# Editing a nanobody against a clostridial ribosomal protein

An asparagine sits in a loop of the target, its amide able both to donate and to accept hydrogen bonds. That target is a ribosomal protein eL8/eL30/eS12/Gadd45 domain-containing protein from Clostridia, and the binder is a nanobody. The structures here are computed, so every effect on binding is a prediction rather than a measurement.

Target sequence: MVNNQKICGLIGLATKAGKIVAGTDACIQEIEKRNVKLLILAVDASDRTKNTFKEKCKEFNINIYEKLTINEISNSIGKSNKAVLGIKDIGFAKAMNKIINGGEMIG

Starting nanobody: QLQLQESGPGLVKPSETLSLTCTVSGGSVENEDYYWSWIRQPPGKGLEWIGHINYVEFTKYNPSLKNRVTISVDTSKNQFSLKLSSVTAADTAVYYCARTDRRTGKIDSRGQGTLVTVSS

In silico complex, binder last:
């Protein structure tokens, strides 16, 4: 999907900038510190993982992008087996949200 | 203390775009504890939520309006804006901007409102 390609590109840039956190425990810790501005959750993550992060992100008012697979997320950051990725930068989160918002609206 | 003030044209022609700006003073549109919302009240009717935007510019819109609504923020001017495209007489209303507390979902401050009339 075009939106997925754009999001993966931004994930790559955020990774090079050192502005991401990956993995379940690390993301929970950073969410609780209020450092996560947008969460990327794999569509093929386990139900337990999805439920955990949907509850946590609702508590902390963090938007979730749940359109990428584990492989797509992992490849975007040069890792393997990463079902969850936190974006730690307001600028990258804003850029991603413009893509997400555009998918909900024509334009 | 927080103040919200709507501004924009009070008259819009049918099929054109309604455009309003809310100027925020006494607070910041970048505050993570709040949503910045647009609501309206058509004559003789109740309040209708249009949508909101948060500090990372994620938007949510009323499903009945979503194809015609754009809400944006200008952090340099501490403002947020509404564009509603393809208006008809049904869009005539008093439009309010508001600050909504993200945890309670309640409006804790609202502008005085501005009447926008859609008419030839």
């Amino acid at each position: 999907m075009v939106n997925n390609q754009k999001i993966c590109g931004l994930i790559g840039l955020a990774t090079k900038a050192g502005k991401i956190v990956a993995g379940t425990d690390a993301c929970i810790q950073e969410i609780e510190k209020r450092n996560v501005k947008l969460l990327i959750l794999a569509v093929d993550a386990s139900d337990r993982t999805k439920n955990t992060f949907k509850e946590k992100c609702k508590e902390f008012n963090i938007n979730i992008y749940e359109k990428l697979t584990i492989n797509e997320i992992s490849n975007s950051i040069g890792k393997s087996n990463k079902a969850v990725l936190g974006i730690k930068d307001i600028g990258f989160a804003k850029a991603m949200n413009k893509i997400i918002n555009g998918g909900e609206m024509i334009g | 203390q927080l103040q919200l003030q709507e501004s924009g044209p009070g008259l819009v022609k049918p099929s054109e775009t309604l455009s309003l700006t809310c100027t925020v003073s006494g607070g910041s549109v970048e505050n993570e504890d709040y949503y910045w919302s647009w609501i309206r009240q058509p004559p003789g009717k109740g309040l209708e939520w249009i949508g909101h935007i948060n500090y990372v510019e994620f938007t949510k819109y009323n499903p009945s309006l979503k194809n015609r609504v754009t809400i944006s923020v200008d952090t340099s001017k501490n403002q947020f804006s509404l564009k509603l495209s393809s208006v008809t007489a049904a869009d005539t209303a008093v439009y309010y901007c508001a600050r909504t507390d993200r945890r309670t979902g309640k409006i804790d401050s609202r502008g005085q409102g501005t009447l926008v009339t859609v008419s030839s």

Numbering runs sequentially along each chain, not by an antibody scheme. All edits are in the nanobody, whose binding loops are CDR1, CDR2 and CDR3. The starting design, the first running best, has no reliable placement on the target.

Candidate 1. Problem: Does Phe58Leu in CDR2 improve on the running best? Solution: No, predicted binding declines. An aromatic ring gives way to a smaller aliphatic side chain, but neither version docks convincingly, so contacts cannot explain the drop.

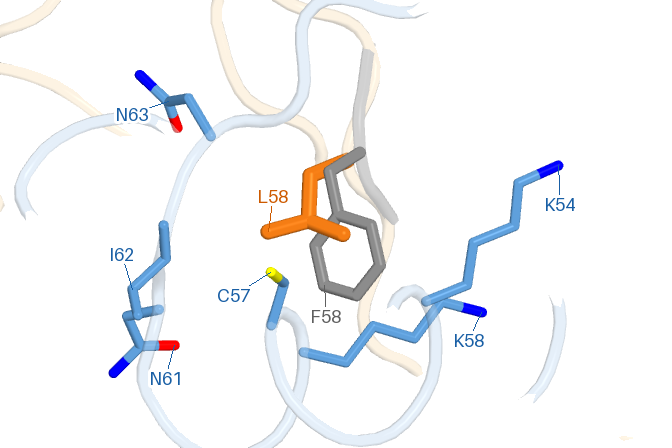
Phe58Leu near target Lys54, Asn61 and Asn63, with the old binder laid onto the new pose (old side chain gray, new orange, target residues blue). Throughout, dashed lines are the polar contacts of just the one model drawn; the text follows the consensus of the predictions, so the two can differ.

Candidate 2. Problem: Is Val56Ile in CDR2 worth making? Solution: Probably not; binding is predicted to fall. Isoleucine adds a carbon to valine's branched side chain. The nanobody's position remains uncertain, and so does the cause.

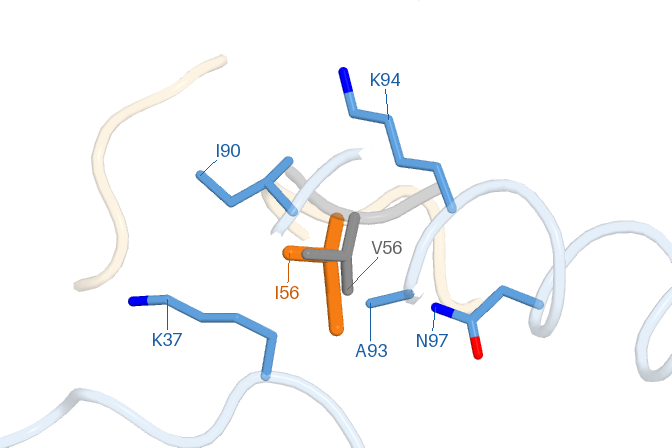
Val56Ile near target Ala93, Lys94 and Asn97.

Candidate 3. Problem: Gain, loss or no change from Val56Ile and Phe58Leu together? Solution: A large predicted gain, making this the running best. A well-defined complex appears. Ile56 rests against target Asn63, Ala93 and Asn97, and its backbone hydrogen-bonds to that Asn97, which the nanobody's Leu58 also touches. The aliphatic side chains seem to fit the target's helix as a pair, since each edit alone is unfavorable.

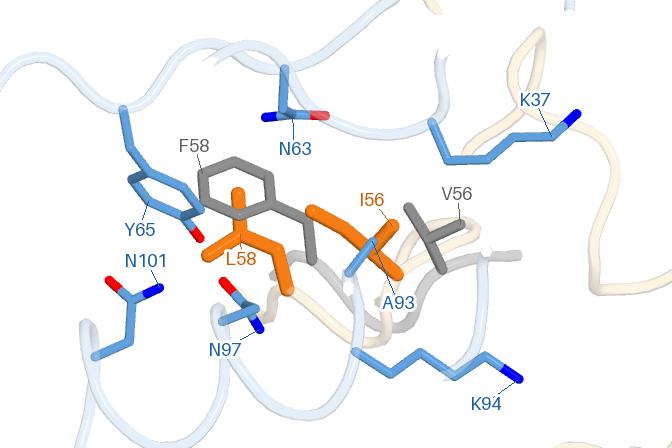
Val56Ile and Phe58Leu near target Asn63, Ala93 and Asn97.

Candidate 4. Problem: Does Glu30Arg in CDR1 strengthen binding? Solution: No, modelled binding declines sharply. Glu30 lies against target Ile90 and forms a salt bridge with target Lys94. With arginine there is no dependable pose, plausibly because one positive charge would face another.

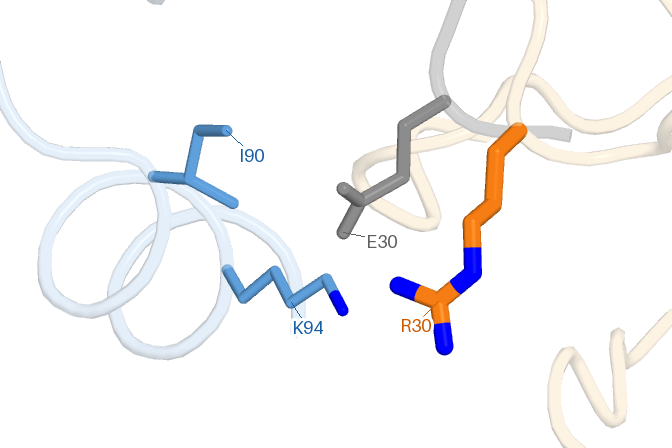
Glu30Arg beside target Ile90 and Lys94.

Candidate 5. Problem: Is it worth combining Glu32Val in CDR1 with Arg102Leu in CDR3? Solution: Probably not; a steep fall is predicted. Glu32 makes a salt bridge with target Lys37, while Arg102 leans on target Asn61 and hydrogen-bonds to its backbone and to target Asn63. Hydrocarbon side chains cannot supply those polar bonds, which may be why docking becomes uncertain. The blame cannot be divided from this candidate alone.

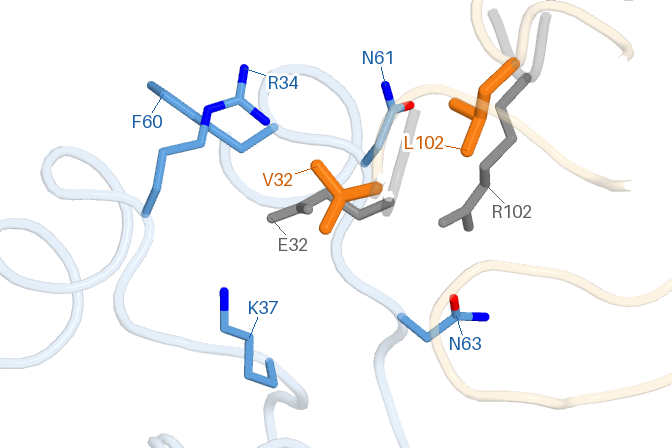
Glu32Val and Arg102Leu, laid onto the earlier design's pose, near target Lys37, Asn61 and Asn63.

Candidate 6. Problem: Gain, loss or no change from Tyr55Glu with Ile56Met in CDR2? Solution: A large computed loss. Tyr55 presses against target Lys37 and hydrogen-bonds to the target backbone at Lys37 and Asn63. Glutamate removes that ring, while methionine puts a flexible chain where Ile56 meets the helix. Either could explain why no clear complex emerges.

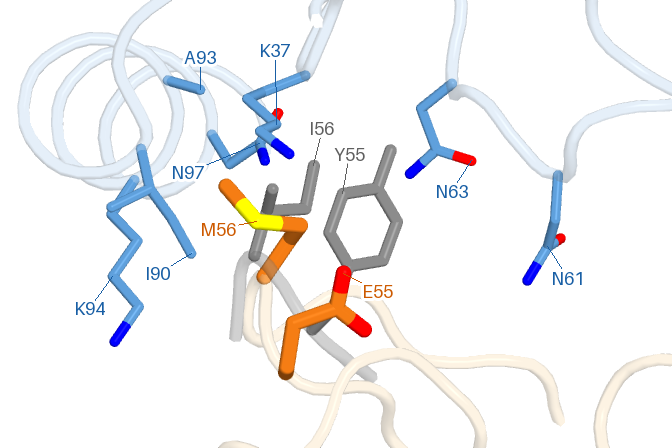
Tyr55Glu and Ile56Met near target Lys37, Asn63 and Ala93.

Candidate 7. Problem: Is the Lys106Ala version better than the running best? Solution: No, predicted binding is on a par. This CDR3 position makes no consistent target contact as lysine or as alanine, which fits the neutral result. The edit is not kept.

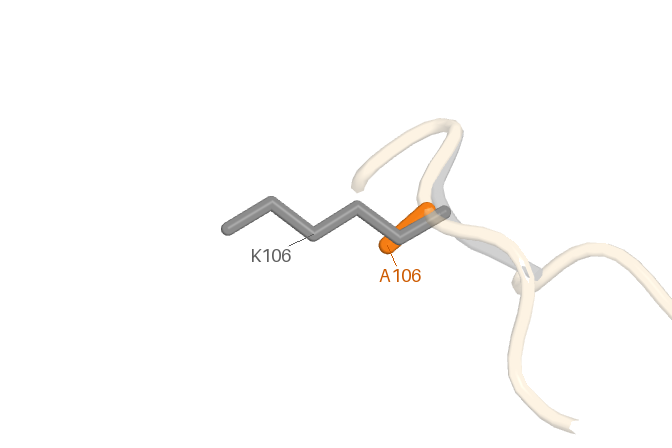
Lys106Ala, with no target residue close enough to draw.

Candidate 8. Problem: Are Asn54Gly and Tyr55Trp in CDR2 worthwhile together? Solution: Probably not; binding is expected to drop heavily. Glycine deletes the side chain that hydrogen-bonds to target Asn63, and tryptophan swaps tyrosine's ring and hydroxyl for a bulkier group beside target Lys37. The pose becomes unreliable, though neither edit can be singled out.

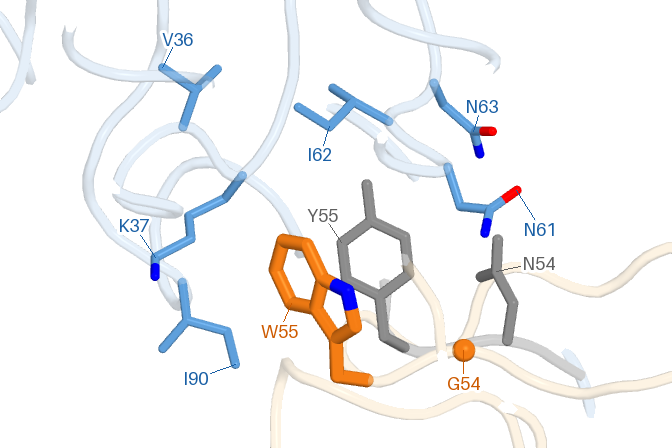
Asn54Gly and Tyr55Trp near target Lys37 and Asn63.

Candidate 9. Problem: Gain, loss or no change from Tyr55Leu? Solution: A large predicted loss. Leucine is hydrophobic, but its side chain cannot hydrogen-bond to the target backbone at Lys37 and Asn63. The nanobody finds no settled placement, suggesting that a nonpolar surface is not enough here.

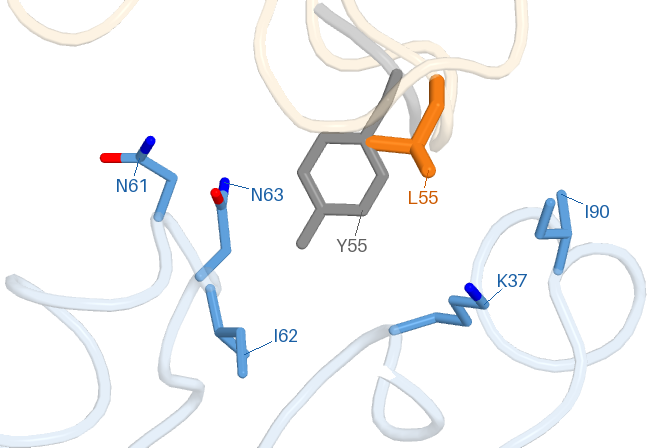
Tyr55Leu near target Lys37, Asn63 and Ile90.

Candidate 10. Problem: Does Tyr55Phe with Leu58Ile improve binding? Solution: No, computed binding declines. Phe55 touches target Lys37 and Ile90 but lacks the hydroxyl for tyrosine's hydrogen bonds. Ile58 contacts target Asn63 and Asn97, while the nanobody's Ile56 loses its packing against the latter. Both the missing bonds and the shifted packing may contribute.

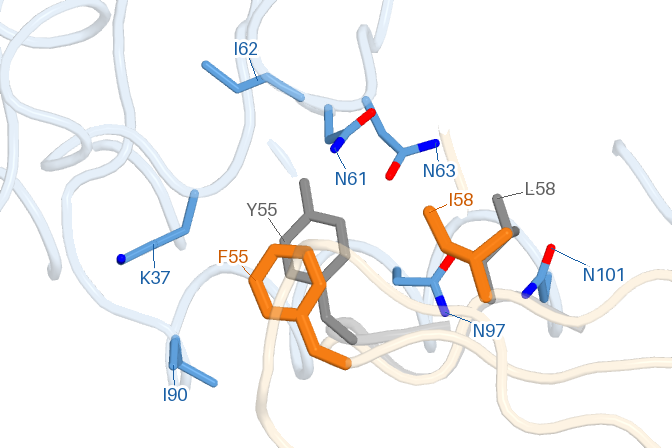
Tyr55Phe and Leu58Ile near target Lys37, Asn63, Ile90 and Asn97.

Candidate 11. Problem: Is Arg102Ser worth making? Solution: Probably not; predicted binding falls a long way. Serine is polar but probably too short to reach target Asn61 and Asn63 as arginine does, and the complex loses definition. Unlike candidate 5, this isolates the importance of Arg102.

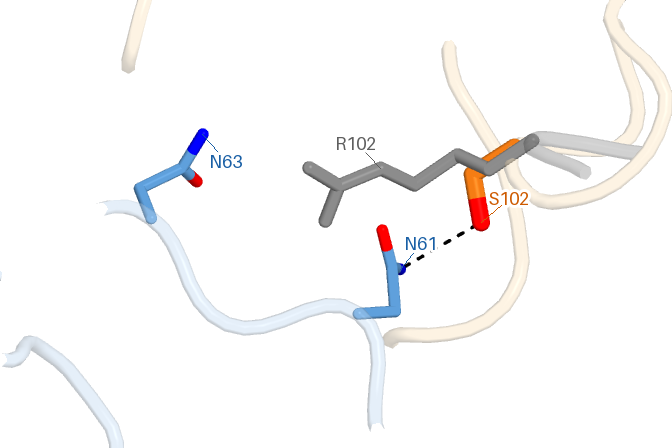
Arg102Ser beside target Asn61 and Asn63.

Candidate 12. Problem: Gain, loss or no change from Glu30Gln? Solution: A large modelled loss. Glutamine keeps roughly the shape that lies against target Ile90, but it cannot form the salt bridge with target Lys94, and no trustworthy pose remains. Together with the arginine result, this suggests that the negative charge matters.

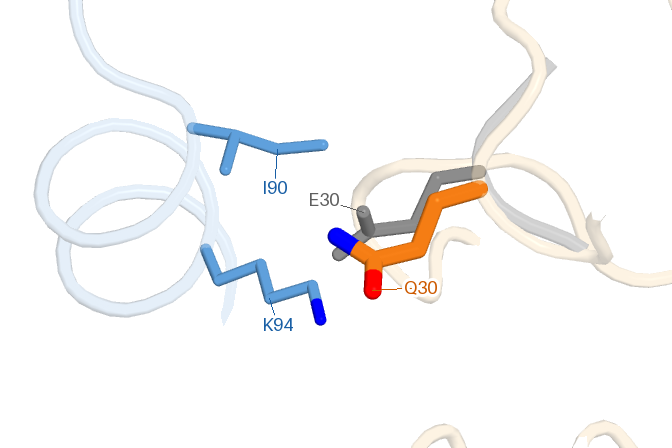
Glu30Gln beside target Ile90 and Lys94.

Candidate 13. Problem: Does Thr104Ser in CDR3 improve on the running best? Solution: Yes, predicted binding improves, and the edit is carried forward. It removes a methyl group and keeps the hydroxyl. Neither residue holds a lasting contact with the target, so the contacts leave this gain unexplained.

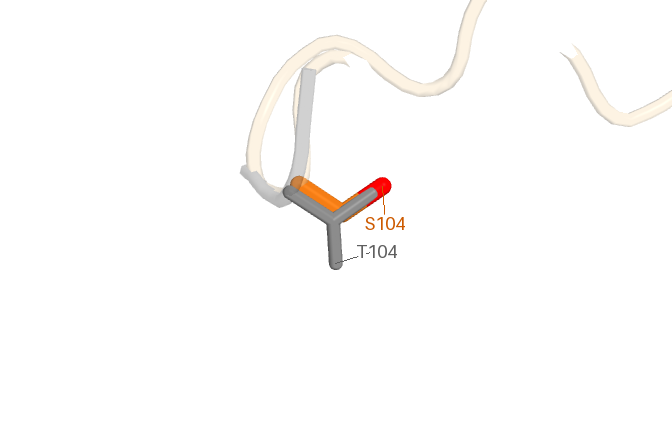
Thr104Ser, with no target residue near enough to show.

Candidate 14. Problem: Is Tyr55Phe worthwhile by itself? Solution: Probably not; a steep decline is predicted. Only the hydroxyl goes, yet the nanobody no longer docks clearly, which points to its hydrogen bonds with the target backbone at Lys37 and Asn63. Phenylalanine does keep a pose in candidate 10, so its cost may depend on the surrounding sequence.

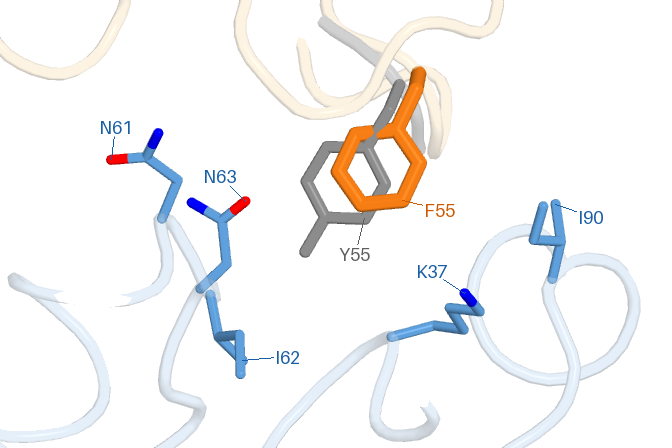
Tyr55Phe near target Lys37, Asn63 and Ile90.

Candidate 15. Problem: Gain, loss or no change from Glu32Gln? Solution: A predicted gain, and a new running best. Glu32, by now salt-bridged to target Arg34 as well as Lys37, gives way to an amide that hydrogen-bonds to target Lys37 and the backbone of target Phe60. The nanobody's Arg103 also loses a hydrogen bond to the backbone of target Glu59. Glutamine can donate hydrogen bonds as well as accept them, which may suit this spot better than a charge does.

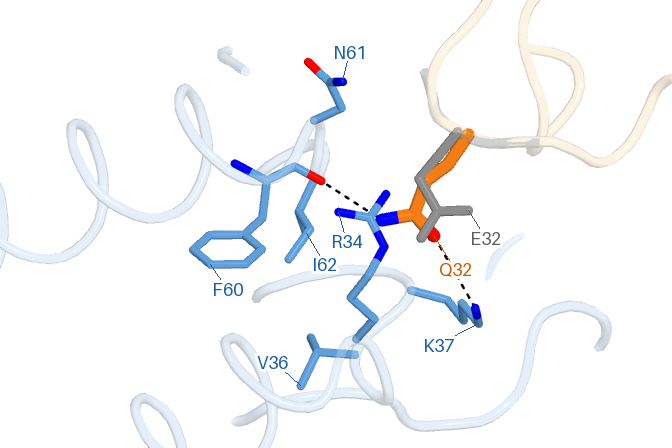
Glu32Gln near target Arg34, Lys37 and Phe60.

Candidate 16. Problem: Is the Ile56Leu version an improvement? Solution: No, modelled binding declines. Leucine keeps the contacts with target Asn63, Ala93 and Asn97 but no longer touches target Lys94. The nanobody's Thr75 loses its hydrogen bond to that lysine too, although its Arg103 regains the bond to target Glu59. Isoleucine's combination of size and branching apparently fits the helix better.

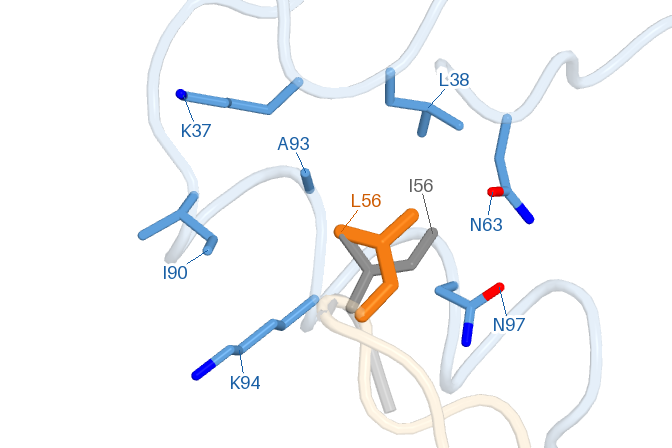
Ile56Leu near target Asn63, Ala93, Lys94 and Asn97.

Candidate 17. Problem: Is Tyr55Gln worth making? Solution: Probably not; binding is expected to be much weaker. Glutamine gives up tyrosine's bonds to the target backbone and only grazes target Ile90 and Lys94. The damage spreads: Glu30 leaves target Ile90, Gln32 loses its bond to target Lys37, and Ile56 leaves target Ala93. Tyrosine may therefore help seat both CDR1 and CDR2.

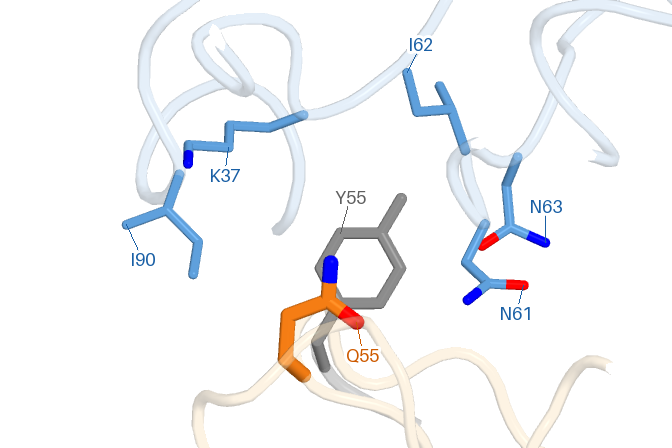
Tyr55Gln near target Lys37, Asn63 and Ile90.

Candidate 18. Problem: Gain, loss or no change from Gln32Tyr? Solution: A large computed loss. The amide that bonds to target Lys37 and Phe60 is gone, and the nanobody's placement becomes doubtful. A rigid ring may be too bulky to take over that role.

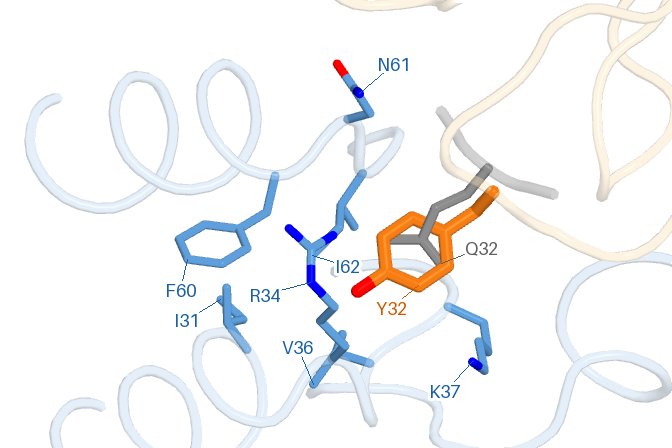
Gln32Tyr near target Arg34, Lys37 and Phe60.

The best design overall is candidate 15, which carries Glu32Gln, Val56Ile, Phe58Leu and Thr104Ser. It has a confidently modelled interface and is predicted to bind far better than the start.

Final nanobody: QLQLQESGPGLVKPSETLSLTCTVSGGSVENQDYYWSWIRQPPGKGLEWIGHINYIELTKYNPSLKNRVTISVDTSKNQFSLKLSSVTAADTAVYYCARTDRRSGKIDSRGQGTLVTVSS

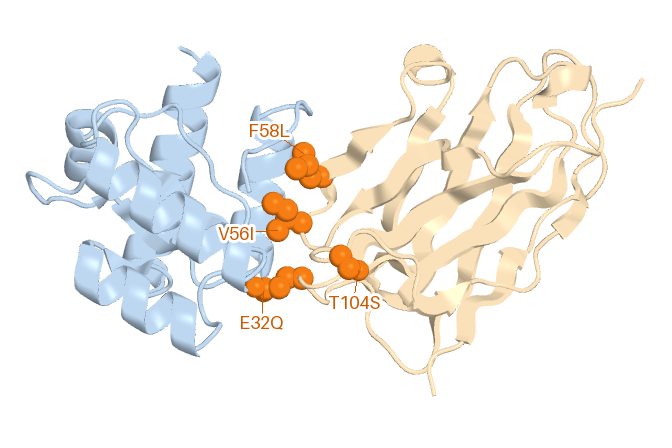
The whole final complex, with the target pale blue, the binder pale orange and side chains that differ from the start as orange spheres.

What does this target want from a binder? Around the target's Lys37 and its loop from Asn61 to Asn63, the predictions favor well-placed hydrogen bonds, often to the backbone. The nanobody supplies them through the ring-mounted hydroxyl of Tyr55, the long reach of Arg102 and the neutral amide of Gln32. Its Asn54 bonds to target Asn63, and its Asp33 to target Arg34 and Asn61, although no candidate isolates either contribution.

Along the target helix from Ile90 to Asn97, the predictions favor the nanobody's Ile56 and Leu58 as a pair, plus a negative charge at its position 30 facing target Lys94. The nanobody's Glu57 and framework Thr75, both left unedited, engage the same lysine.

On the nanobody, the predictions argue against replacing Tyr55, even with phenylalanine, and against shortening Arg102, neutralizing or reversing Glu30, moving the branch of Ile56, or putting a bulky ring at position 32.